Client: My target is an anti-sigma factor antagonist from Chloroflexota: MEMKTRVVGDVHILEIAGRFDTNTVPPVAAWLEQVTAAPKARVLVNLAETTFVDSTALATLVQALKRCQQVQGDLCVCSLRRPVYMIFELTRLDKAFNIFVDEEHALQSLNS

The starting minibinder is: MRRELRELAEELRALKRELENDPRDQSTAIVLVSHVIEMIEDVLALPDSPEAEGEMRFVINISRKVVEYARRQLAQ

Here is the predicted structure of the unmutated complex.
């Protein structure tokens, strides 16, 4: 698993490559807790290189979304590979998250 | 829940073999089934706990849906 973070405007971007699972969640969760503590926190999770997710990973994203919403911010997801997107559909998380085809579309939504 | 998870894994492994032998391109279904088999194996490796029971229930629900999806892919 490789985790990269960057900032574009006021949006904090997280990129996760490889497995996003119980073994790799701790550093991701710590980063999410840090950035979602700010007022109007805006987060983009880019999963273009994510090949596996488990329930712990999904719960971590849901908790981060709730924290963003509590501070009048938002969390979006982009670039899901089709099998991972199907996991979101099967767990109904496609209805909880705003999911975009790519980073550009997600940034347009978060900046509006 | 452990017995149902083992039965689902066996069924998913059988469906995976059928998908691999299908002359149509089933690569997305194969990857999804493989993903869920790994989820089952991971939760079965957990020691008994209330947290493990929650994880198993989550994976059972996903596994049942993926079995139905794989069956539909083979039937088309």
């Amino acid at each position: 698993m490789e985790m990269k973070t960057r900032v574009v405007g006021d949006v904090h971007i997280l990129e996760i490559a490889g497995r996003f699972d119980t073994n790799t969640v701790p550093p991701v969760a710590a980063w999410l807790e840090q950035v979602t503590a700010a007022p109007k926190a805006r987060v983009l999770v880019n999963l273009a290189e994510t090949t596996f997710v488990d329930s712990t990973a999904l719960a971590t994203l849901v908790q981060a979304l709730k924290r963003c919403q509590q501070v009048q911010g938002d969390l979006c997801v982009c670039s899901l590979r089709r099998p991972v997107y199907m996991i979101f559909e099967l767990t109904r998380l496609d209805k909880a998250f705003n999911i975009f085809v790519d980073e550009e579309h997600a940034l347009q939504s978060l900046n509006s | 829940m452990r017995r149902e998870l083992r039965e689902l894994a066996e069924e998913l492994r059988a469906l995976k073999r059928e998908l691999e032998n299908d002359p149509r391109d089933q690569s997305t279904a194969i990857v999804l089934v493989s993903h869920v088999i790994e989820m089952i194996e991971d939760v079965l490796a957990l020691p008994d706990s209330p947290e493990a029971e929650g994880e198993m229930r989550f994976v059972i629900n996903i596994s049942r849906k993926v079995v139905e999806y794989a069956r539909r892919q083979l039937a088309q």

Where do they meet?

Consultant: Every structure and binding effect here is predicted, with no measurement behind it. The binder's second and third helices cover a target site combining loop residues, including Arg19 and Phe52 to Asp54, with helical ones, including Ser55, Thr56 and a largely hydrophobic stretch from Pro83 to Thr91. We compare each mutant with the best design so far, the reference.

Client: With leucine in place of binder Glu55, binding stays about equal. True or false?

Consultant: False; it is predicted to be far worse. This third-helix glutamate hydrogen-bonds to target Ser55 and Thr56. Leucine's side chain cannot, which may explain why the mutant has no reliable docking position.

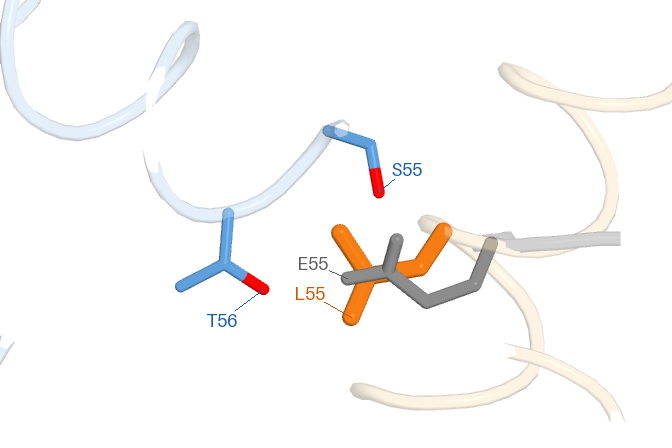
Leucine (orange) in place of Glu55 (gray), with target Ser55 and Thr56 (blue). Dashes in these pictures mark polar contacts in a single prediction; a bond that most other predictions lack is treated as absent in the text.

Client: Is tryptophan in place of binder Glu38 likely to be harmful?

Consultant: Yes, it is expected to be very harmful. Both side chains reach target Phe52 from the second helix, but only glutamate forms a salt bridge with target Arg19. That loss need not be the cause, since tryptophan may simply be too bulky.

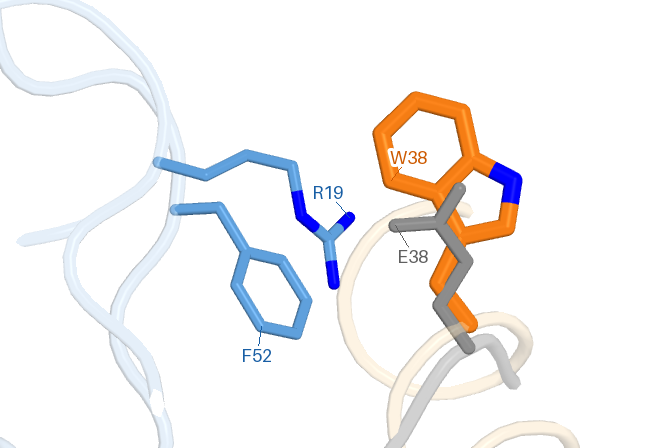
Tryptophan in place of Glu38, with target Arg19 and Phe52.

Client: Which way does affinity move with asparagine in place of binder Tyr69?

Consultant: Downward, in the prediction. The tyrosine ring rests against target Met86, while the shorter asparagine hardly reaches it, probably giving up useful hydrophobic contact.

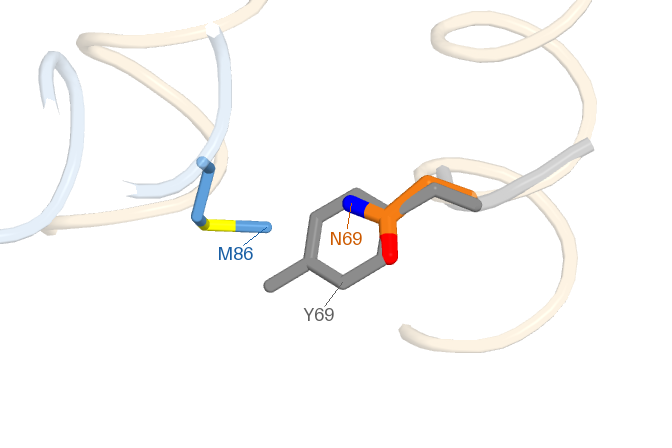
Asparagine in place of Tyr69, with target Met86.

Client: How about tryptophan in place of binder Thr28: better, worse or equivalent?

Consultant: A far worse binder, as modelled. Threonine sits against target Arg82, whereas the mutant finds no convincing bound arrangement. A large ring may not fit at this end of the second helix.

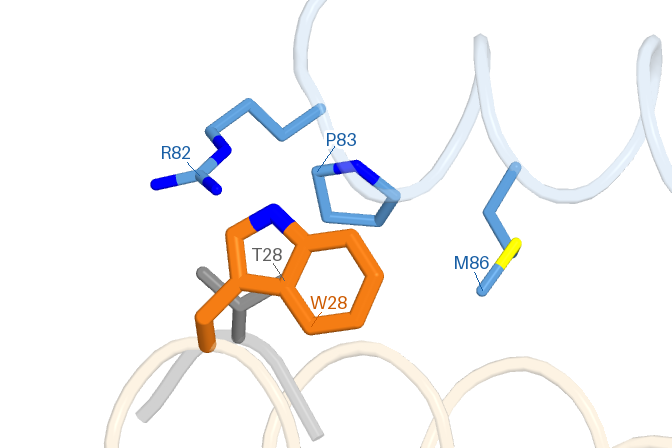
Tryptophan in place of Thr28, with target Arg82, Pro83 and Met86.

Client: What does glycine in place of binder Met39 do?

Consultant: It greatly weakens predicted binding. Methionine lies against target Phe52, and without it the binder's placement is uncertain. Glycine offers no side chain for packing and may also loosen the helix.

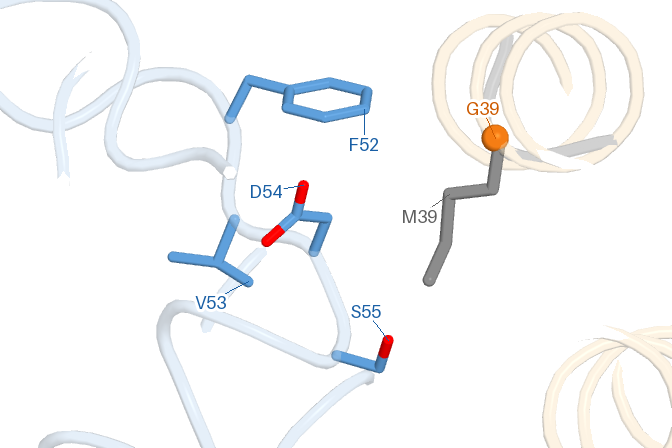
Glycine in place of Met39, laid onto the earlier design's pose, with target Phe52 to Ser55.

Client: Is aspartate in place of binder Val31 likely to make it stickier?

Consultant: Yes, it is predicted to be much stickier, and this mutant becomes the reference. Either residue touches target Pro83, while binder His35 gains contact with target Ile87. The second helix may settle better, though the local contacts don't explain so large a gain.

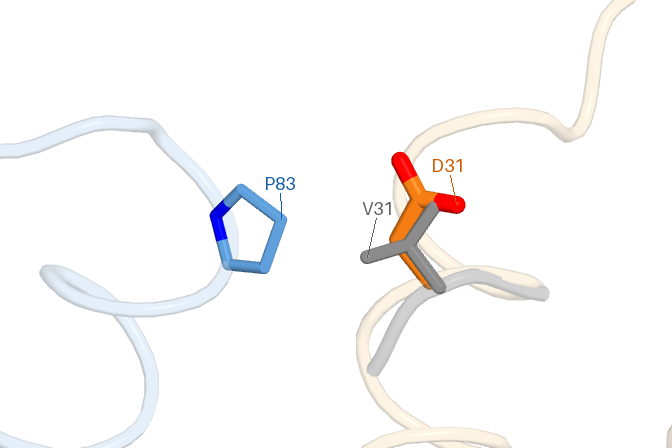
Aspartate in place of Val31, with target Pro83.

Client: Tyrosine in place of binder Phe58 roughly matches this reference. True or false?

Consultant: False; computed binding is far worse. Both rings contact target Ser55, Leu58 and Thr91, so the added hydroxyl may be hard to accommodate. Among other shifts, binder Asp42 approaches the similarly charged target Asp21.

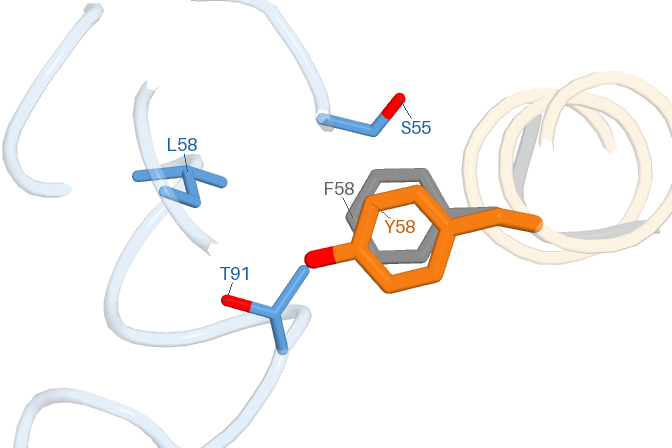
Tyrosine in place of Phe58, with target Ser55, Leu58 and Thr91.

Client: With Asp31 now in the binder, is glycine in place of Met39 likely to hurt?

Consultant: Yes, the predicted harm is again large. Glycine only grazes target Phe52, and a new contact between binder Ile62 and target Leu90 apparently cannot make up for the missing methionine.

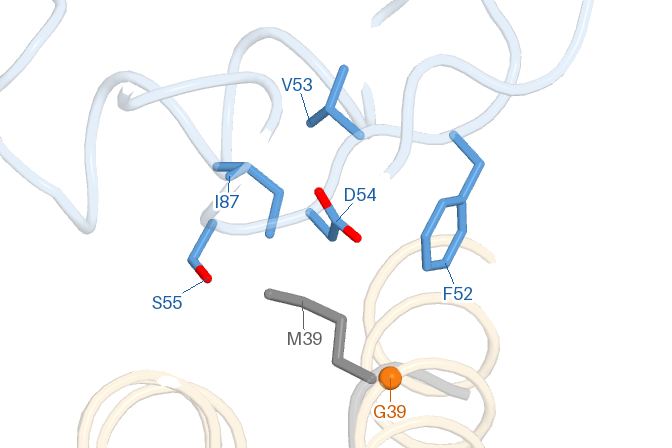
Glycine in place of Met39, with target Phe52 to Ser55 and Ile87.

Client: Where does affinity go with glutamine in place of binder Met39?

Consultant: Sharply downward, as computed. Glutamine keeps the contact with target Phe52 and even adds a hydrogen bond to the backbone of target Val53. The position seems to need hydrophobic character as well as reach, perhaps because stripping water from an amide costs more than that bond repays.

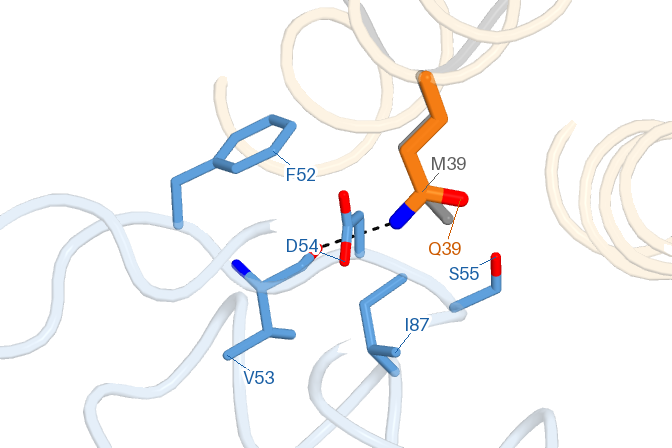
Glutamine in place of Met39, with target Phe52, Val53 and their neighbours.

Client: How would you rate serine in place of binder Phe58?

Consultant: A much worse binder, by prediction. Serine loses the ring's contacts with target Leu58 and Thr91 and scarcely reaches target Ser55, probably leaving a hollow in the interface.

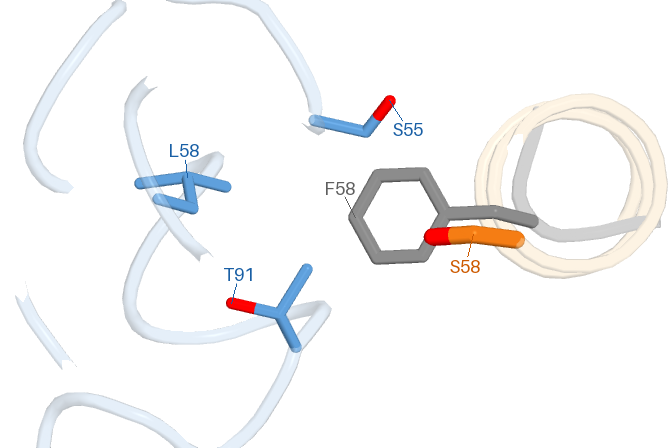
Serine in place of Phe58, with target Ser55, Leu58 and Thr91.

Client: What happens to binding with leucine in place of binder Ile62?

Consultant: It is predicted to strengthen, so Leu62 joins Asp31 in the reference. Isoleucine meets target Thr91, whereas leucine nestles against target Ile87 and Leu90. Moving the branch farther from the backbone seems to suit this hydrophobic patch without adding bulk.

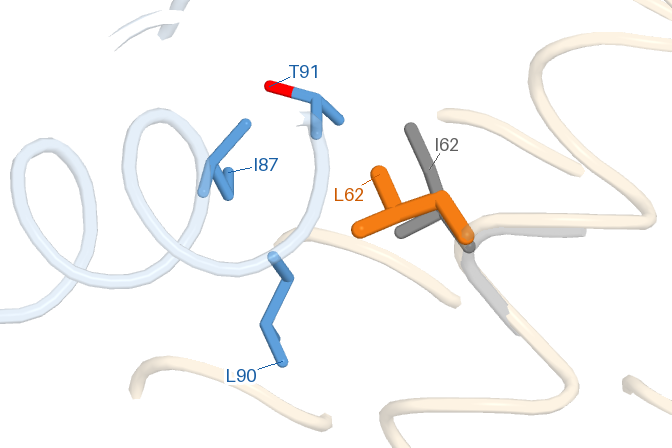
Leucine in place of Ile62, with target Ile87, Leu90 and Thr91.

Client: Would phenylalanine in place of binder Asp31 make it stickier?

Consultant: No, it is expected to be far less sticky. Contact with target Pro83 remains, but binder Leu62 parts from target Ile87. The ring may prop the surfaces apart.

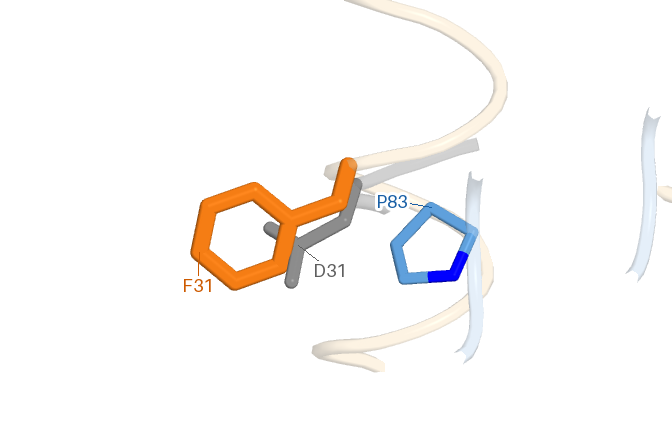
Phenylalanine in place of Asp31, with target Pro83.

Client: Leucine in place of binder Glu38 binds about as well as the reference. True or false?

Consultant: True, according to the predictions, so the reference stays. Leucine retains contact with target Phe52 but loses the salt bridge to target Arg19. Other contacts shift too, but the bridge looks dispensable.

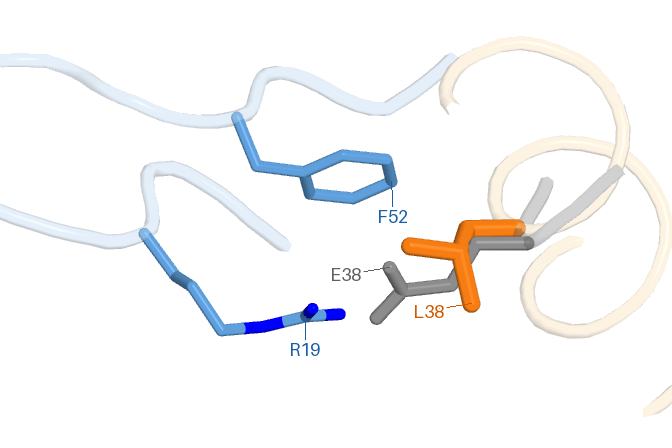
Leucine in place of Glu38, with target Arg19 and Phe52.

Client: Is alanine in place of binder Lys65 likely to do harm?

Consultant: No, it is predicted to be neutral, and is not carried forward. Lysine lies along target Leu90 and hydrogen-bonds to its backbone. Alanine merely brushes that residue, suggesting those interactions add little overall.

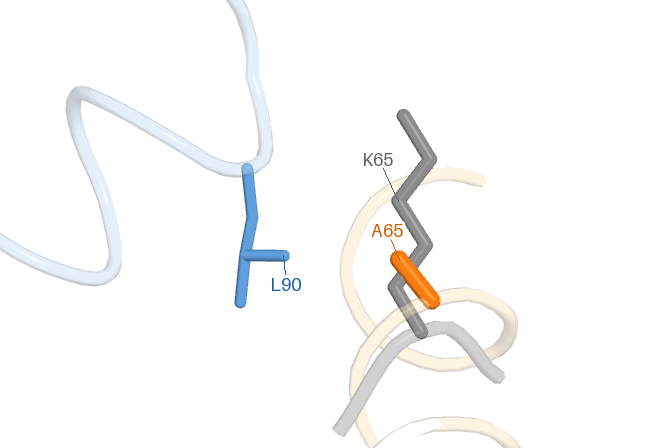
Alanine in place of Lys65, with target Leu90.

Client: In which direction does alanine in place of binder Asp31 move affinity?

Consultant: Modelled affinity stays about level, and the reference keeps aspartate. Alanine also touches target Pro83. Aspartate's advantage over valine may therefore owe less to charge than to avoiding valine's branching next to the backbone.

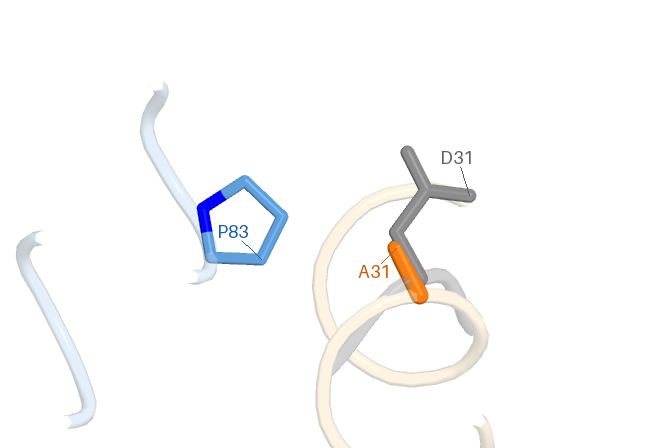
Alanine in place of Asp31, with target Pro83.

Client: Is isoleucine in place of binder Glu38 better, worse or equivalent?

Consultant: Equivalent, as computed, leaving the reference unchanged. Like leucine, it keeps target Phe52 and gives up target Arg19. That points to size as tryptophan's likely problem here.

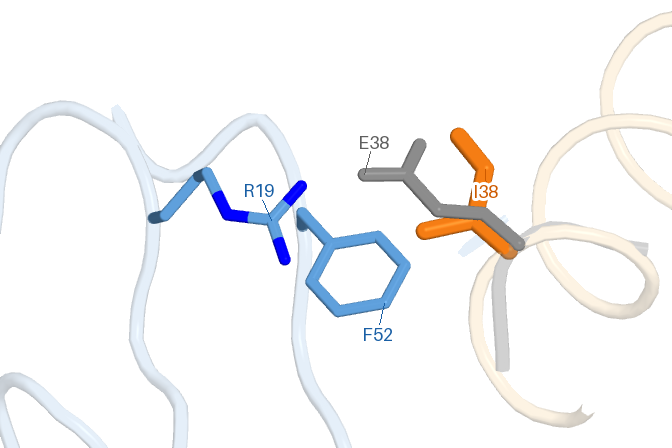
Isoleucine in place of Glu38, with target Arg19 and Phe52.

Client: What does isoleucine in place of binder Lys65 do?

Consultant: It weakens predicted binding. Isoleucine still contacts target Leu90, without the backbone hydrogen bond. Since alanine loses that bond harmlessly, the stiff, branched shape is the likelier cause.

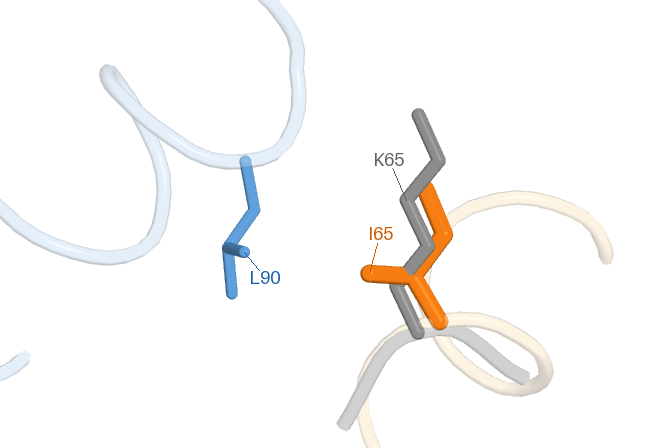
Isoleucine in place of Lys65, with target Leu90.

Client: Is the binder likely to be stickier with serine in place of its Asp42?

Consultant: Yes, it is predicted to be stickier, and the swap enters the reference. Serine trades the salt bridge with target Arg19 for packing and a hydrogen bond with target Asp54. Removing a negative charge near target Asp21 and Asp54 may help. Elsewhere, binder Thr28, Val36 and Leu46 pick up target Met86, Ile87 and Thr22 respectively, while binder Asp31 leaves target Pro83 and binder Phe58 leaves target Ser55.

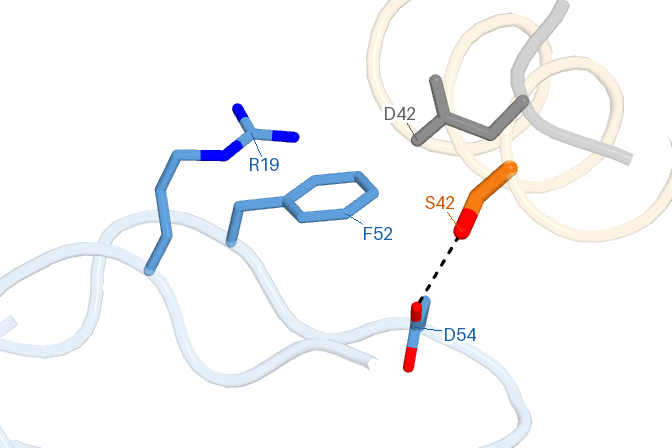
Serine in place of Asp42, with target Arg19, Phe52 and Asp54.

Client: Which design ranks highest overall?

Consultant: The one combining Asp31, Ser42 and Leu62, predicted to bind far better than the start through a confidently modelled interface: MRRELRELAEELRALKRELENDPRDQSTAIDLVSHVIEMIESVLALPDSPEAEGEMRFVINLSRKVVEYARRQLAQ

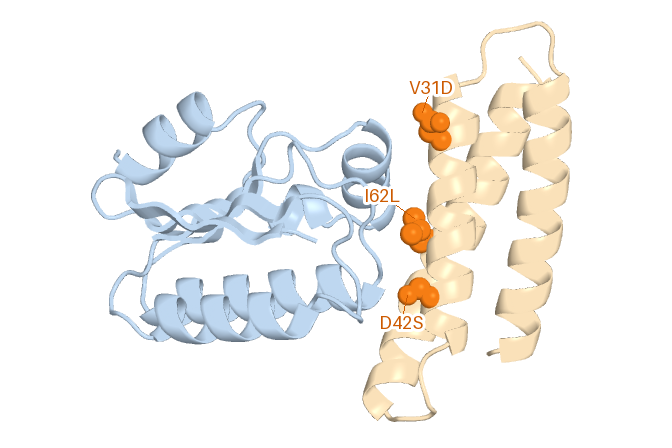
The whole complex, with the target pale blue, the binder pale orange and the side chains that differ from the start as orange spheres.

Client: So what does this target want from a binder?

Consultant: The predictions favor closely fitted hydrophobic side chains: binder Met39 against target Phe52, binder Phe58 against target Leu58 and Thr91, binder Leu62 against target Ile87 and Leu90, and binder Tyr69 against target Met86. They also favor hydrogen bonds from binder Glu55 to target Ser55 and Thr56, and from binder Ser42 to target Asp54. Binder Leu32 and His35 sit in the interface too, though no swap tests them.

On the binder, position 31 suits aspartate or alanine, position 38 accepts glutamate, leucine or isoleucine, and position 65 takes lysine or alanine. The predictions argue against large rings at 28, 31 and 38, valine at 31 and isoleucine at 65. They also disfavor glycine or glutamine at 39, leucine at 55, serine or tyrosine at 58, and asparagine at 69.